User: How does this starting nanobody sit on its target, a DUF7768 domain-containing protein?

Target: MQLYKTEANMIRVIVETPFKGATPEEQDANIEYARACAHDCIVNHQEAPFLSHLLYTQKGILDDAIQGERQLGIDAGLVWGTVAEATIVYTDRGVSQGMQYGILNAINANRPIFYRSLGHK

Starting design: QVQLQESGGGLVQAGGSLRLSCAASGTLDEIVAIGWYRQAPGKQREWVAGIFSDEDPIYADFVKGRFTISRDNAKNTVFLQMNSLKPEDTAVYYCNRLGVPTRNEEEPWGKGTQVTVSS

Predicted structure:
Amino acid sequence: MQLYKTEANMIRVIVETPFKGATPEEQDANIEYARACAHDCIVNHQEAPFLSHLLYTQKGILDDAIQGERQLGIDAGLVWGTVAEATIVYTDRGVSQGMQYGILNAINANRPIFYRSLGHK
Amino acid sequence: QVQLQESGGGLVQAGGSLRLSCAASGTLDEIVAIGWYRQAPGKQREWVAGIFSDEDPIYADFVKGRFTISRDNAKNTVFLQMNSLKPEDTAVYYCNRLGVPTRNEEEPWGKGTQVTVSS
């Protein structure tokens, strides 16, 4: 299918950012941070980012509290991983255990990993 | 730019132990995750172990509890303690940021440190 031409060097990336927080306020801050990281990928790096926490965990799509739906989201994200050229890990808010799993998945898939910071504190 | 240098290799008999060191030229606090890799003659470089800045370790399946990775941020060094060594562990060992592609010849790799396990 050839609907539109794309930039020759735009690549698909999995983006690792934290999601769960100790409080709802921390979790909301993580989501805002994820949006900023997605923006950085697109605007500053010519990348097509995929962030599961900006899609699968949205209300009405999948609910981590429902048995089996957490695993479905993980499985779906892994499928996107099979077509991604890299994983980008944003480090400004630490590296959660969920992000460590994403890093391990990239290692097992021989997907290169790049570490970035937006410079926020 | 942080540079990493491997040391601590040597010749050891099967069943023996070695401790490898990965010394950073700058602070490890800026490096989220560091991994050890190895390459036997005629084989591709393979991941062995990794450690995150919170000191949480991960290991390749073939390690099976024989190796322990640790980091000492005060010394800017990551260690790989290798116990119960087997002849199959004979390789040049490298450290790098965790997740660096093993097939990409343009990535900066150090000289490594040779580990030779005699039977």

Advisor: It lies across a helix, a strand and nearby loops. On the target's helix, binder Phe52 in CDR2 rests against Gln100 and Ile103, binder Asp54 hydrogen-bonds to Gln100, and framework Trp47 covers Leu104 and Ile107. CDR3 meets the strand, with Leu98 and Gly99 hydrogen-bonding to target Tyr115 and Ile113, respectively. Val32 in CDR1 reaches the loops.

Numbering is sequential along each chain and follows no antibody scheme. Every structure here, and every gain, loss or unchanged result, is computed rather than measured.

User: What does F52K do in the first round?

Advisor: It puts lysine in place of the ring touching target Gln100 and Ile103. The modelled interaction gets much weaker, and no reliable pose emerges. A flexible, charged chain is probably a poor substitute for a flat ring against the nonpolar Ile103.

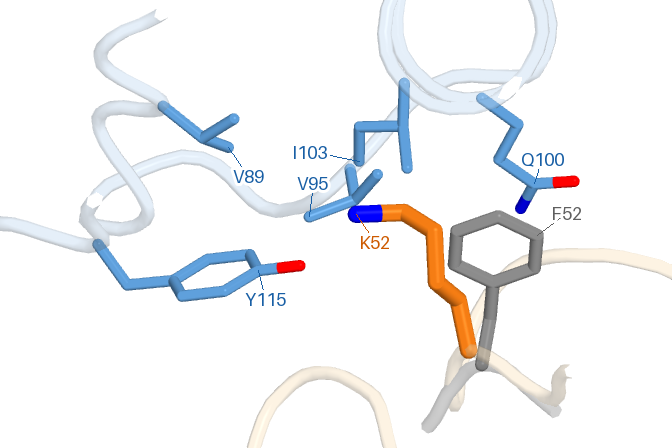
F52K is overlaid on the earlier pose, with the old side chain gray, the new one orange and target residues, including Gln100 and Ile103, blue. The close-ups each come from a single predicted structure, whose polar contacts are dashed; some don't hold up in repeat predictions, and the text doesn't count them.

User: What about V32N?

Advisor: Binder Val32 contacts target Thr91, Val95 and Tyr115. Asparagine is predicted to diminish binding, leaving the binder's placement uncertain. Its amide may give up contact with water without finding hydrogen-bond partners in this largely nonpolar patch.

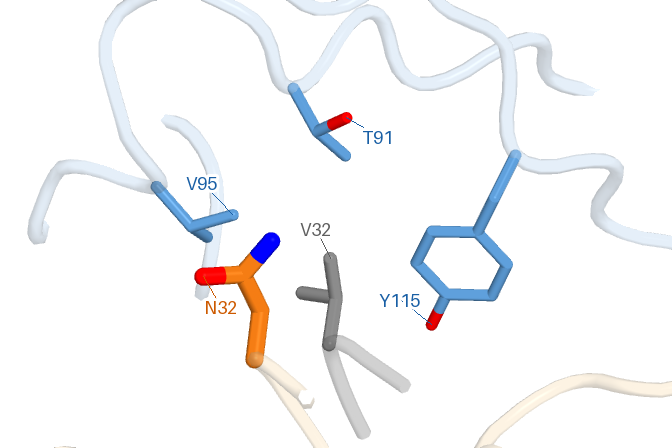
V32N is shown with target Thr91, Val95 and Tyr115.

User: And serine at binder position 52, F52S?

Advisor: This trades the ring on target Gln100 and Ile103 for a small polar group. Predicted binding falls sharply, with no dependable pose. Serine is probably too short to cover that part of the helix.

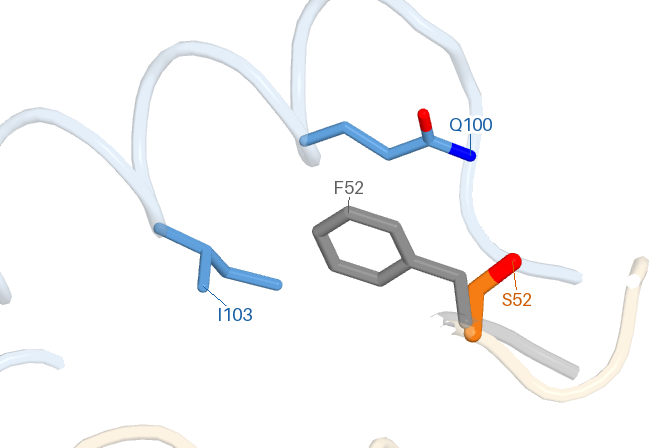
F52S is superimposed on the earlier pose beside target Gln100 and Ile103.

User: How does F52Q compare with the start?

Advisor: Glutamine takes the place of the same ring against target Gln100 and Ile103, and the modelled interaction becomes far weaker. Its contacts cannot be assigned, but the result suggests that reach cannot replace a broad aromatic face.

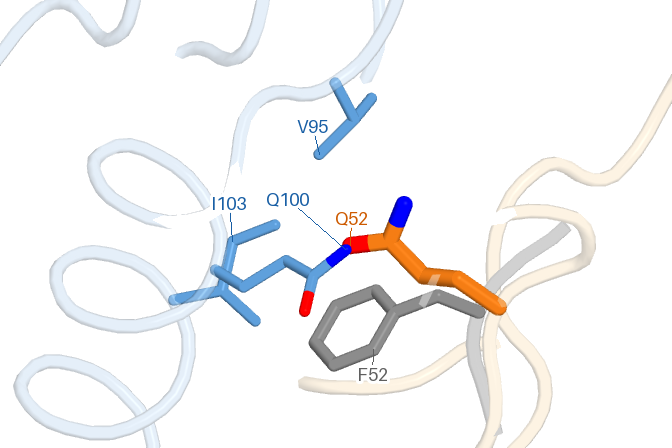
F52Q is laid onto the earlier pose near target Val95, Gln100 and Ile103.

User: In CDR3, what happens with L98W?

Advisor: Binder Leu98 lies against target Ile103 and Ile107 and makes a backbone hydrogen bond to Tyr115. Tryptophan is predicted to diminish binding greatly. No trustworthy arrangement appears, perhaps because the double ring is too bulky for the space between helix and strand.

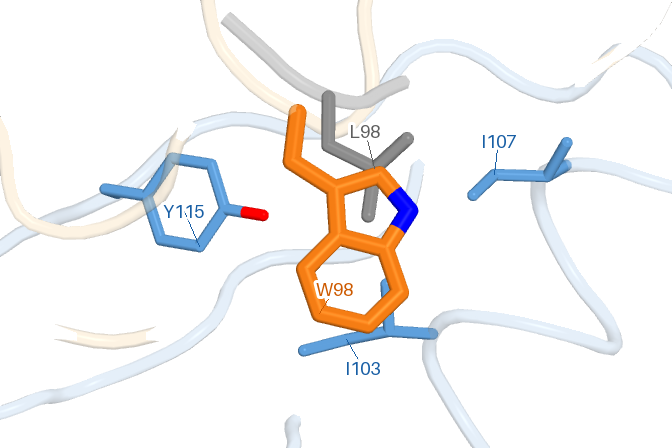
L98W appears with target Ile103, Ile107 and Tyr115.

User: What does V32I do?

Advisor: It adds a carbon to the valine touching target Thr91, Val95 and Tyr115. The modelled interaction stays about the same, so the start remains the running best. Isoleucine keeps the Thr91 and Val95 contacts but loses Tyr115. Its similar branched, nonpolar shape likely explains the tolerance.

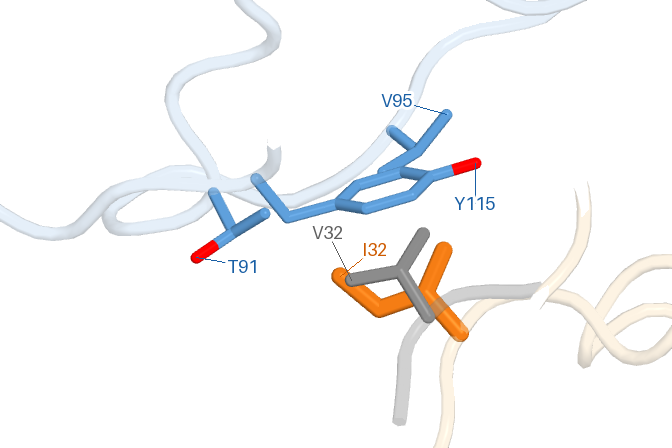
V32I is drawn beside target Thr91, Val95 and Tyr115.

User: How does F52R fare?

Advisor: Arginine replaces the phenylalanine resting on target Gln100 and Ile103. The modelled interaction weakens greatly, without a credible pose. Although arginine has a flat end, that end is charged and strongly hydrated, which probably suits this surface poorly.

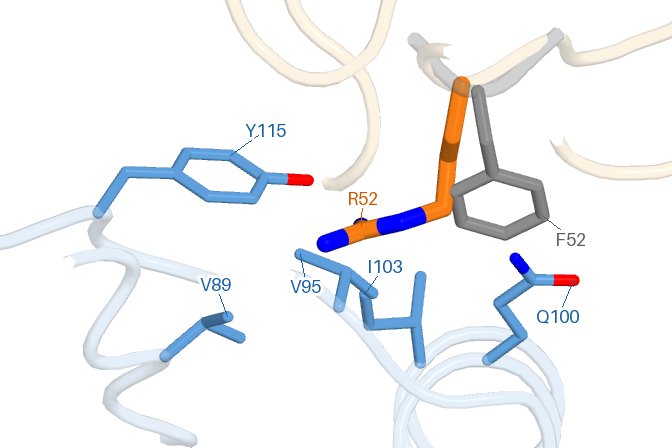
F52R is overlaid on the earlier pose among target Val89, Val95, Gln100, Ile103 and Tyr115.

User: And F52N?

Advisor: Here a short amide replaces the ring on target Gln100 and Ile103. It is predicted to diminish binding, though less severely than the earlier changes there. Lost ring packing is again the likely cause. With the pose uncertain, contacts cannot explain the milder penalty.

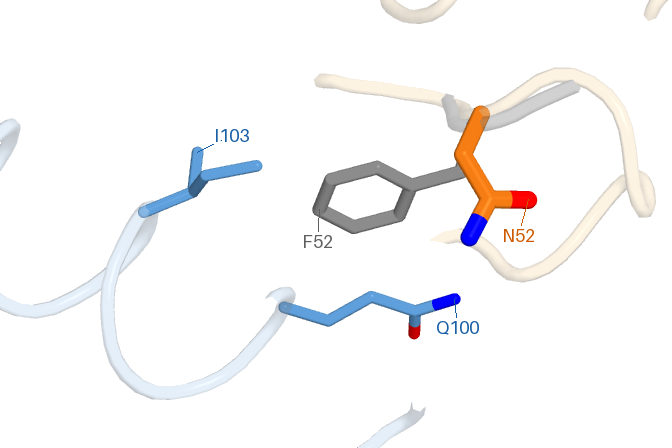
F52N is placed on the earlier pose with target Gln100 and Ile103.

User: What comes of A33K in CDR1?

Advisor: Binder Ala33 only grazes target Tyr115. With lysine, the modelled interaction gets much weaker and the binder has no clear placement. Alanine may occupy a spot with little room for a long side chain, so a faint contact need not mean a free position.

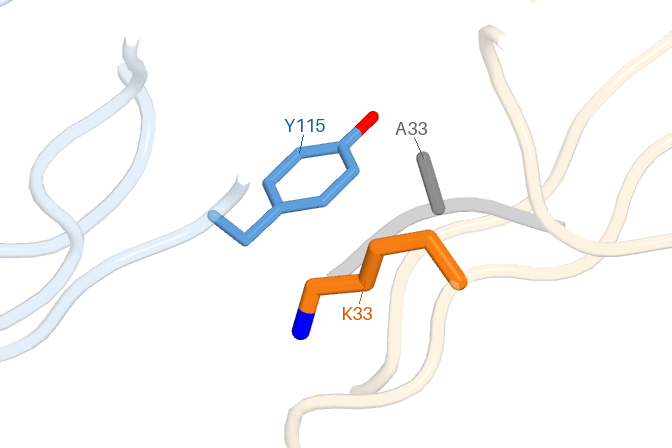
A33K is shown next to target Tyr115.

User: What about G99D?

Advisor: Binder Gly99 shares a backbone-to-backbone hydrogen bond with target Ile113. Aspartate brings a large drop in predicted binding, and no reliable pose. Adding a charged side chain may crowd the strand or disfavor a backbone shape that glycine adopts easily.

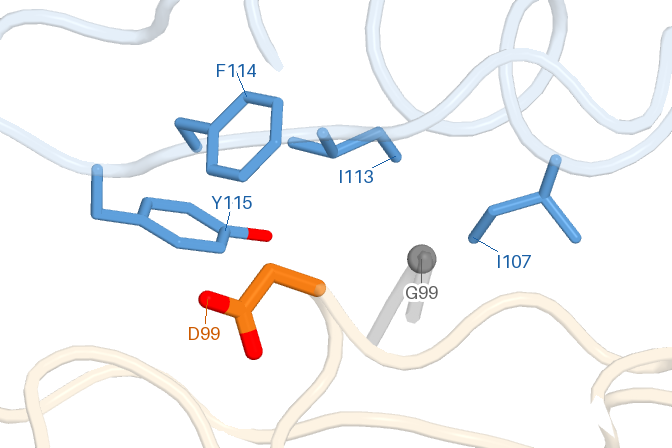
G99D appears alongside target Ile107, Ile113, Phe114 and Tyr115.

User: Further along CDR3, what does T102E do?

Advisor: Binder Thr102 makes only glancing contact with target Asn110. The modelled interaction gets much stronger with glutamate, and this variant becomes the running best.

Glu102 has no consistent target partner in this model. Elsewhere, binder Ile58 gains contact with target Leu104, and binder Pro101 with target Phe114. The change may help the binder settle differently, but the glutamate's own contacts do not explain the gain.

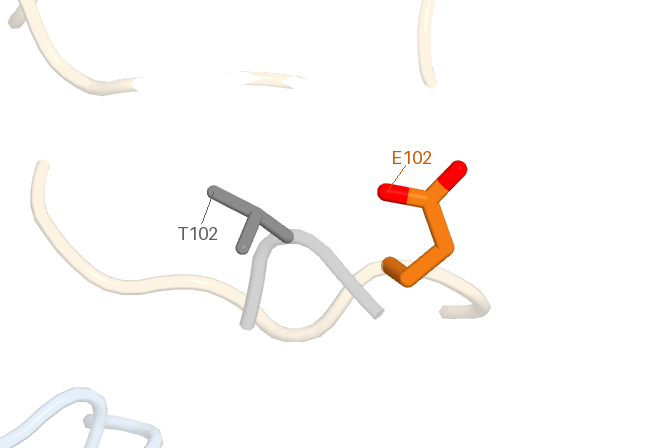
T102E is shown with the old binder laid onto the new pose and no target residue near enough to draw.

User: With Glu102 carried forward, what does P101W do?

Advisor: Binder Pro101 sits against target Pro112 and Phe114. Predicted binding is essentially unchanged with tryptophan, so the running best keeps proline.

The pose shifts, however. Trp101 meets target Thr91, Tyr115 and Arg116, while binder Val100 touches target Phe114 and pairs its backbone with those of Ile113 and Tyr115. In exchange, binder Val32 leaves target Thr91 and Val95, and binder Gly99 loses its bond to Ile113. These gains and losses plausibly cancel.

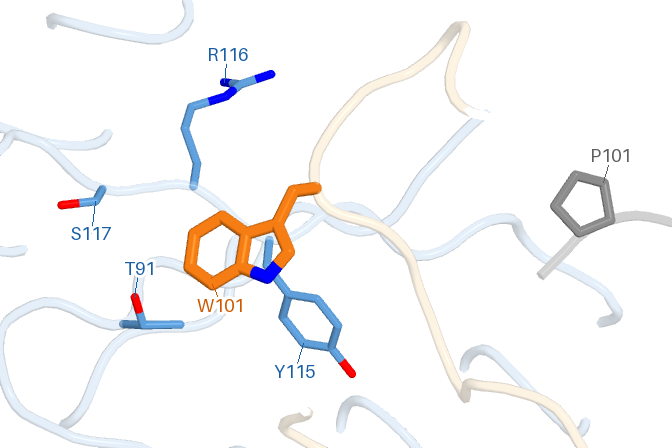
P101W is drawn with target Thr91, Tyr115, Arg116 and Ser117, the old binder overlaid on the new pose.

User: How does A33W turn out?

Advisor: It swaps the alanine brushing target Tyr115 for tryptophan, which is predicted to diminish binding greatly. No dependable pose results. Since both a charged chain and an aromatic one fare poorly here, size is the likeliest shared problem.

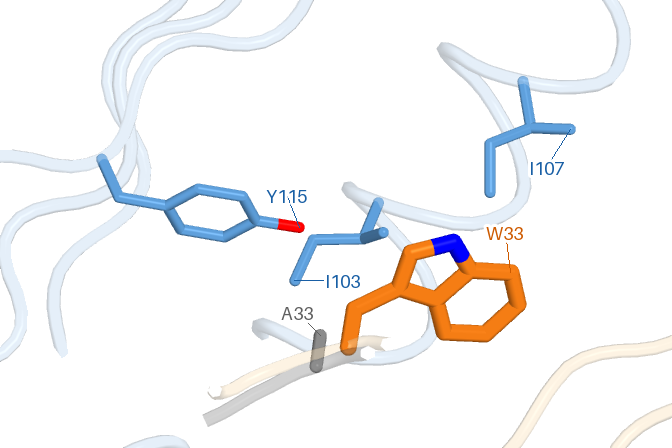
A33W is shown among target Ile103, Ile107 and Tyr115.

User: In CDR2, what about D56T?

Advisor: In the running best, binder Asp56 hydrogen-bonds to target Gln97. Threonine is predicted to boost binding and is carried forward with Glu102. It gives up that bond and rests against target Gln100. An uncharged side chain with a methyl group may be easier to place against the helix than a carboxylate, which holds water tightly.

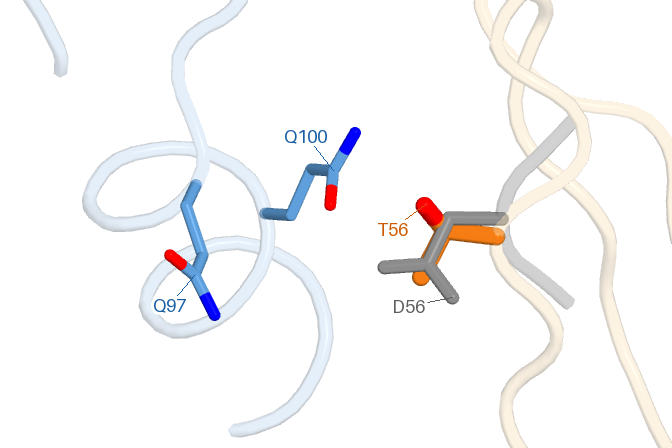
D56T appears with target Gln97 and Gln100.

User: What happens with L98I?

Advisor: At this stage, binder Leu98 touches target Ile107 and retains its backbone hydrogen bond to Tyr115. The modelled interaction gets stronger, and isoleucine joins the running best. Its partners are the same, so they do not explain the difference. Branching nearer the backbone might improve the fit or favor an extended shape beside the target's strand.

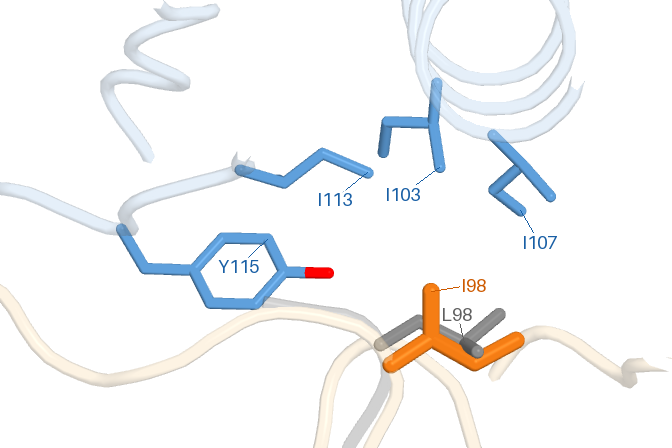
L98I is drawn with target Ile103, Ile107, Ile113 and Tyr115.

User: And T56D on that background?

Advisor: This returns the threonine lying against target Gln100 to aspartate. The modelled interaction gets weaker, so threonine stays. Asp56 only skims target Gln97 and Gln100, which supports the idea that threonine's packing is useful.

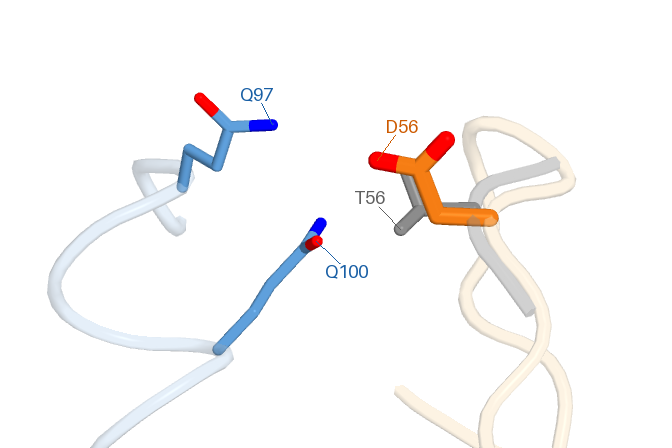
T56D is shown beside target Gln97 and Gln100.

User: What does F52L do?

Advisor: Leucine, also hydrophobic, replaces the ring on target Gln100 and Ile103. It is predicted to diminish binding sharply, and the running best keeps phenylalanine.

Leu52 contacts target Gln100 and Leu104 but no longer Ile103, and its neighbors rearrange. Binder Ser53 gains a hydrogen bond to Gln100, while binder Asp54 trades its own for packing. Binder Thr56 moves from Gln100 to Leu104, and binder Trp47 loses Leu104. Hydrophobicity alone seems insufficient, and the ring's size and shape may keep the surrounding contacts in place.

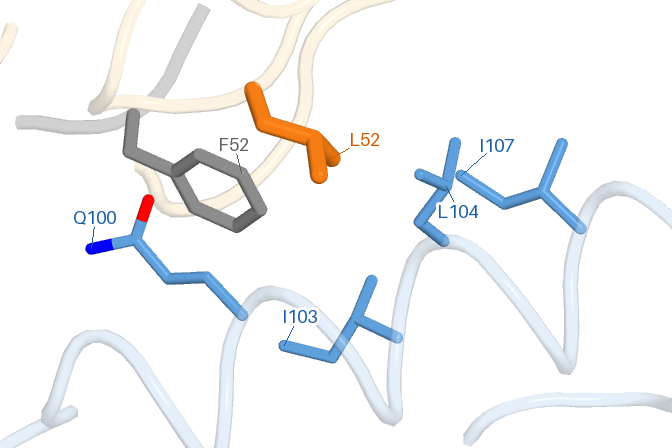
F52L appears with target Gln100, Ile103, Leu104 and Ile107.

User: Which design comes out best overall?

Advisor: It is T102E + D56T + L98I, with a confidently predicted interface and a modelled interaction far stronger than the start's.

Final design: QVQLQESGGGLVQAGGSLRLSCAASGTLDEIVAIGWYRQAPGKQREWVAGIFSDETPIYADFVKGRFTISRDNAKNTVFLQMNSLKPEDTAVYYCNRIGVPERNEEEPWGKGTQVTVSS

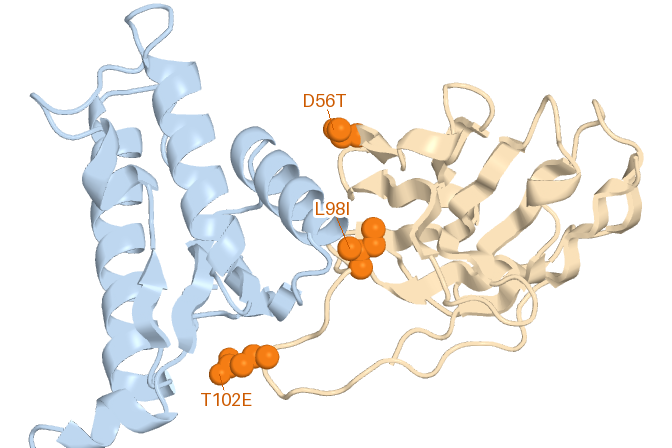
The whole final complex shows the target in pale blue, the binder in pale orange and the side chains that differ from the start as orange spheres.

User: What does this target want from a binder?

Advisor: The predictions favor well-fitted, mostly nonpolar cover for the helix. Binder Phe52 lies on target Gln100 and Ile103 and outperforms every replacement tried. Binder Trp47 covers target Leu104 and Ile107, with binder Ile58 also on Leu104. Around target Gln100, binder Asp54 supplies a hydrogen bond, and threonine is preferred to aspartate at binder position 56.

Along the strand, they favor backbone hydrogen bonds. Binder Ile98 makes one to target Tyr115 while touching Ile107. In the final model, binder Val100 pairs with target Ile113 and Tyr115 and rests on Phe114, and binder Glu102 pairs with Tyr115 and lies against Arg116. Glutamate there gives the largest predicted gain, although those contacts are not steady when it first appears. Beside target Val95, binder position 32 suits a branched nonpolar residue, either valine or isoleucine.

The predictions argue against replacing the binder's Phe52 ring with polar or charged groups, or even leucine. They also disfavor asparagine at 32, large side chains at 33, tryptophan at 98 and aspartate in place of Gly99.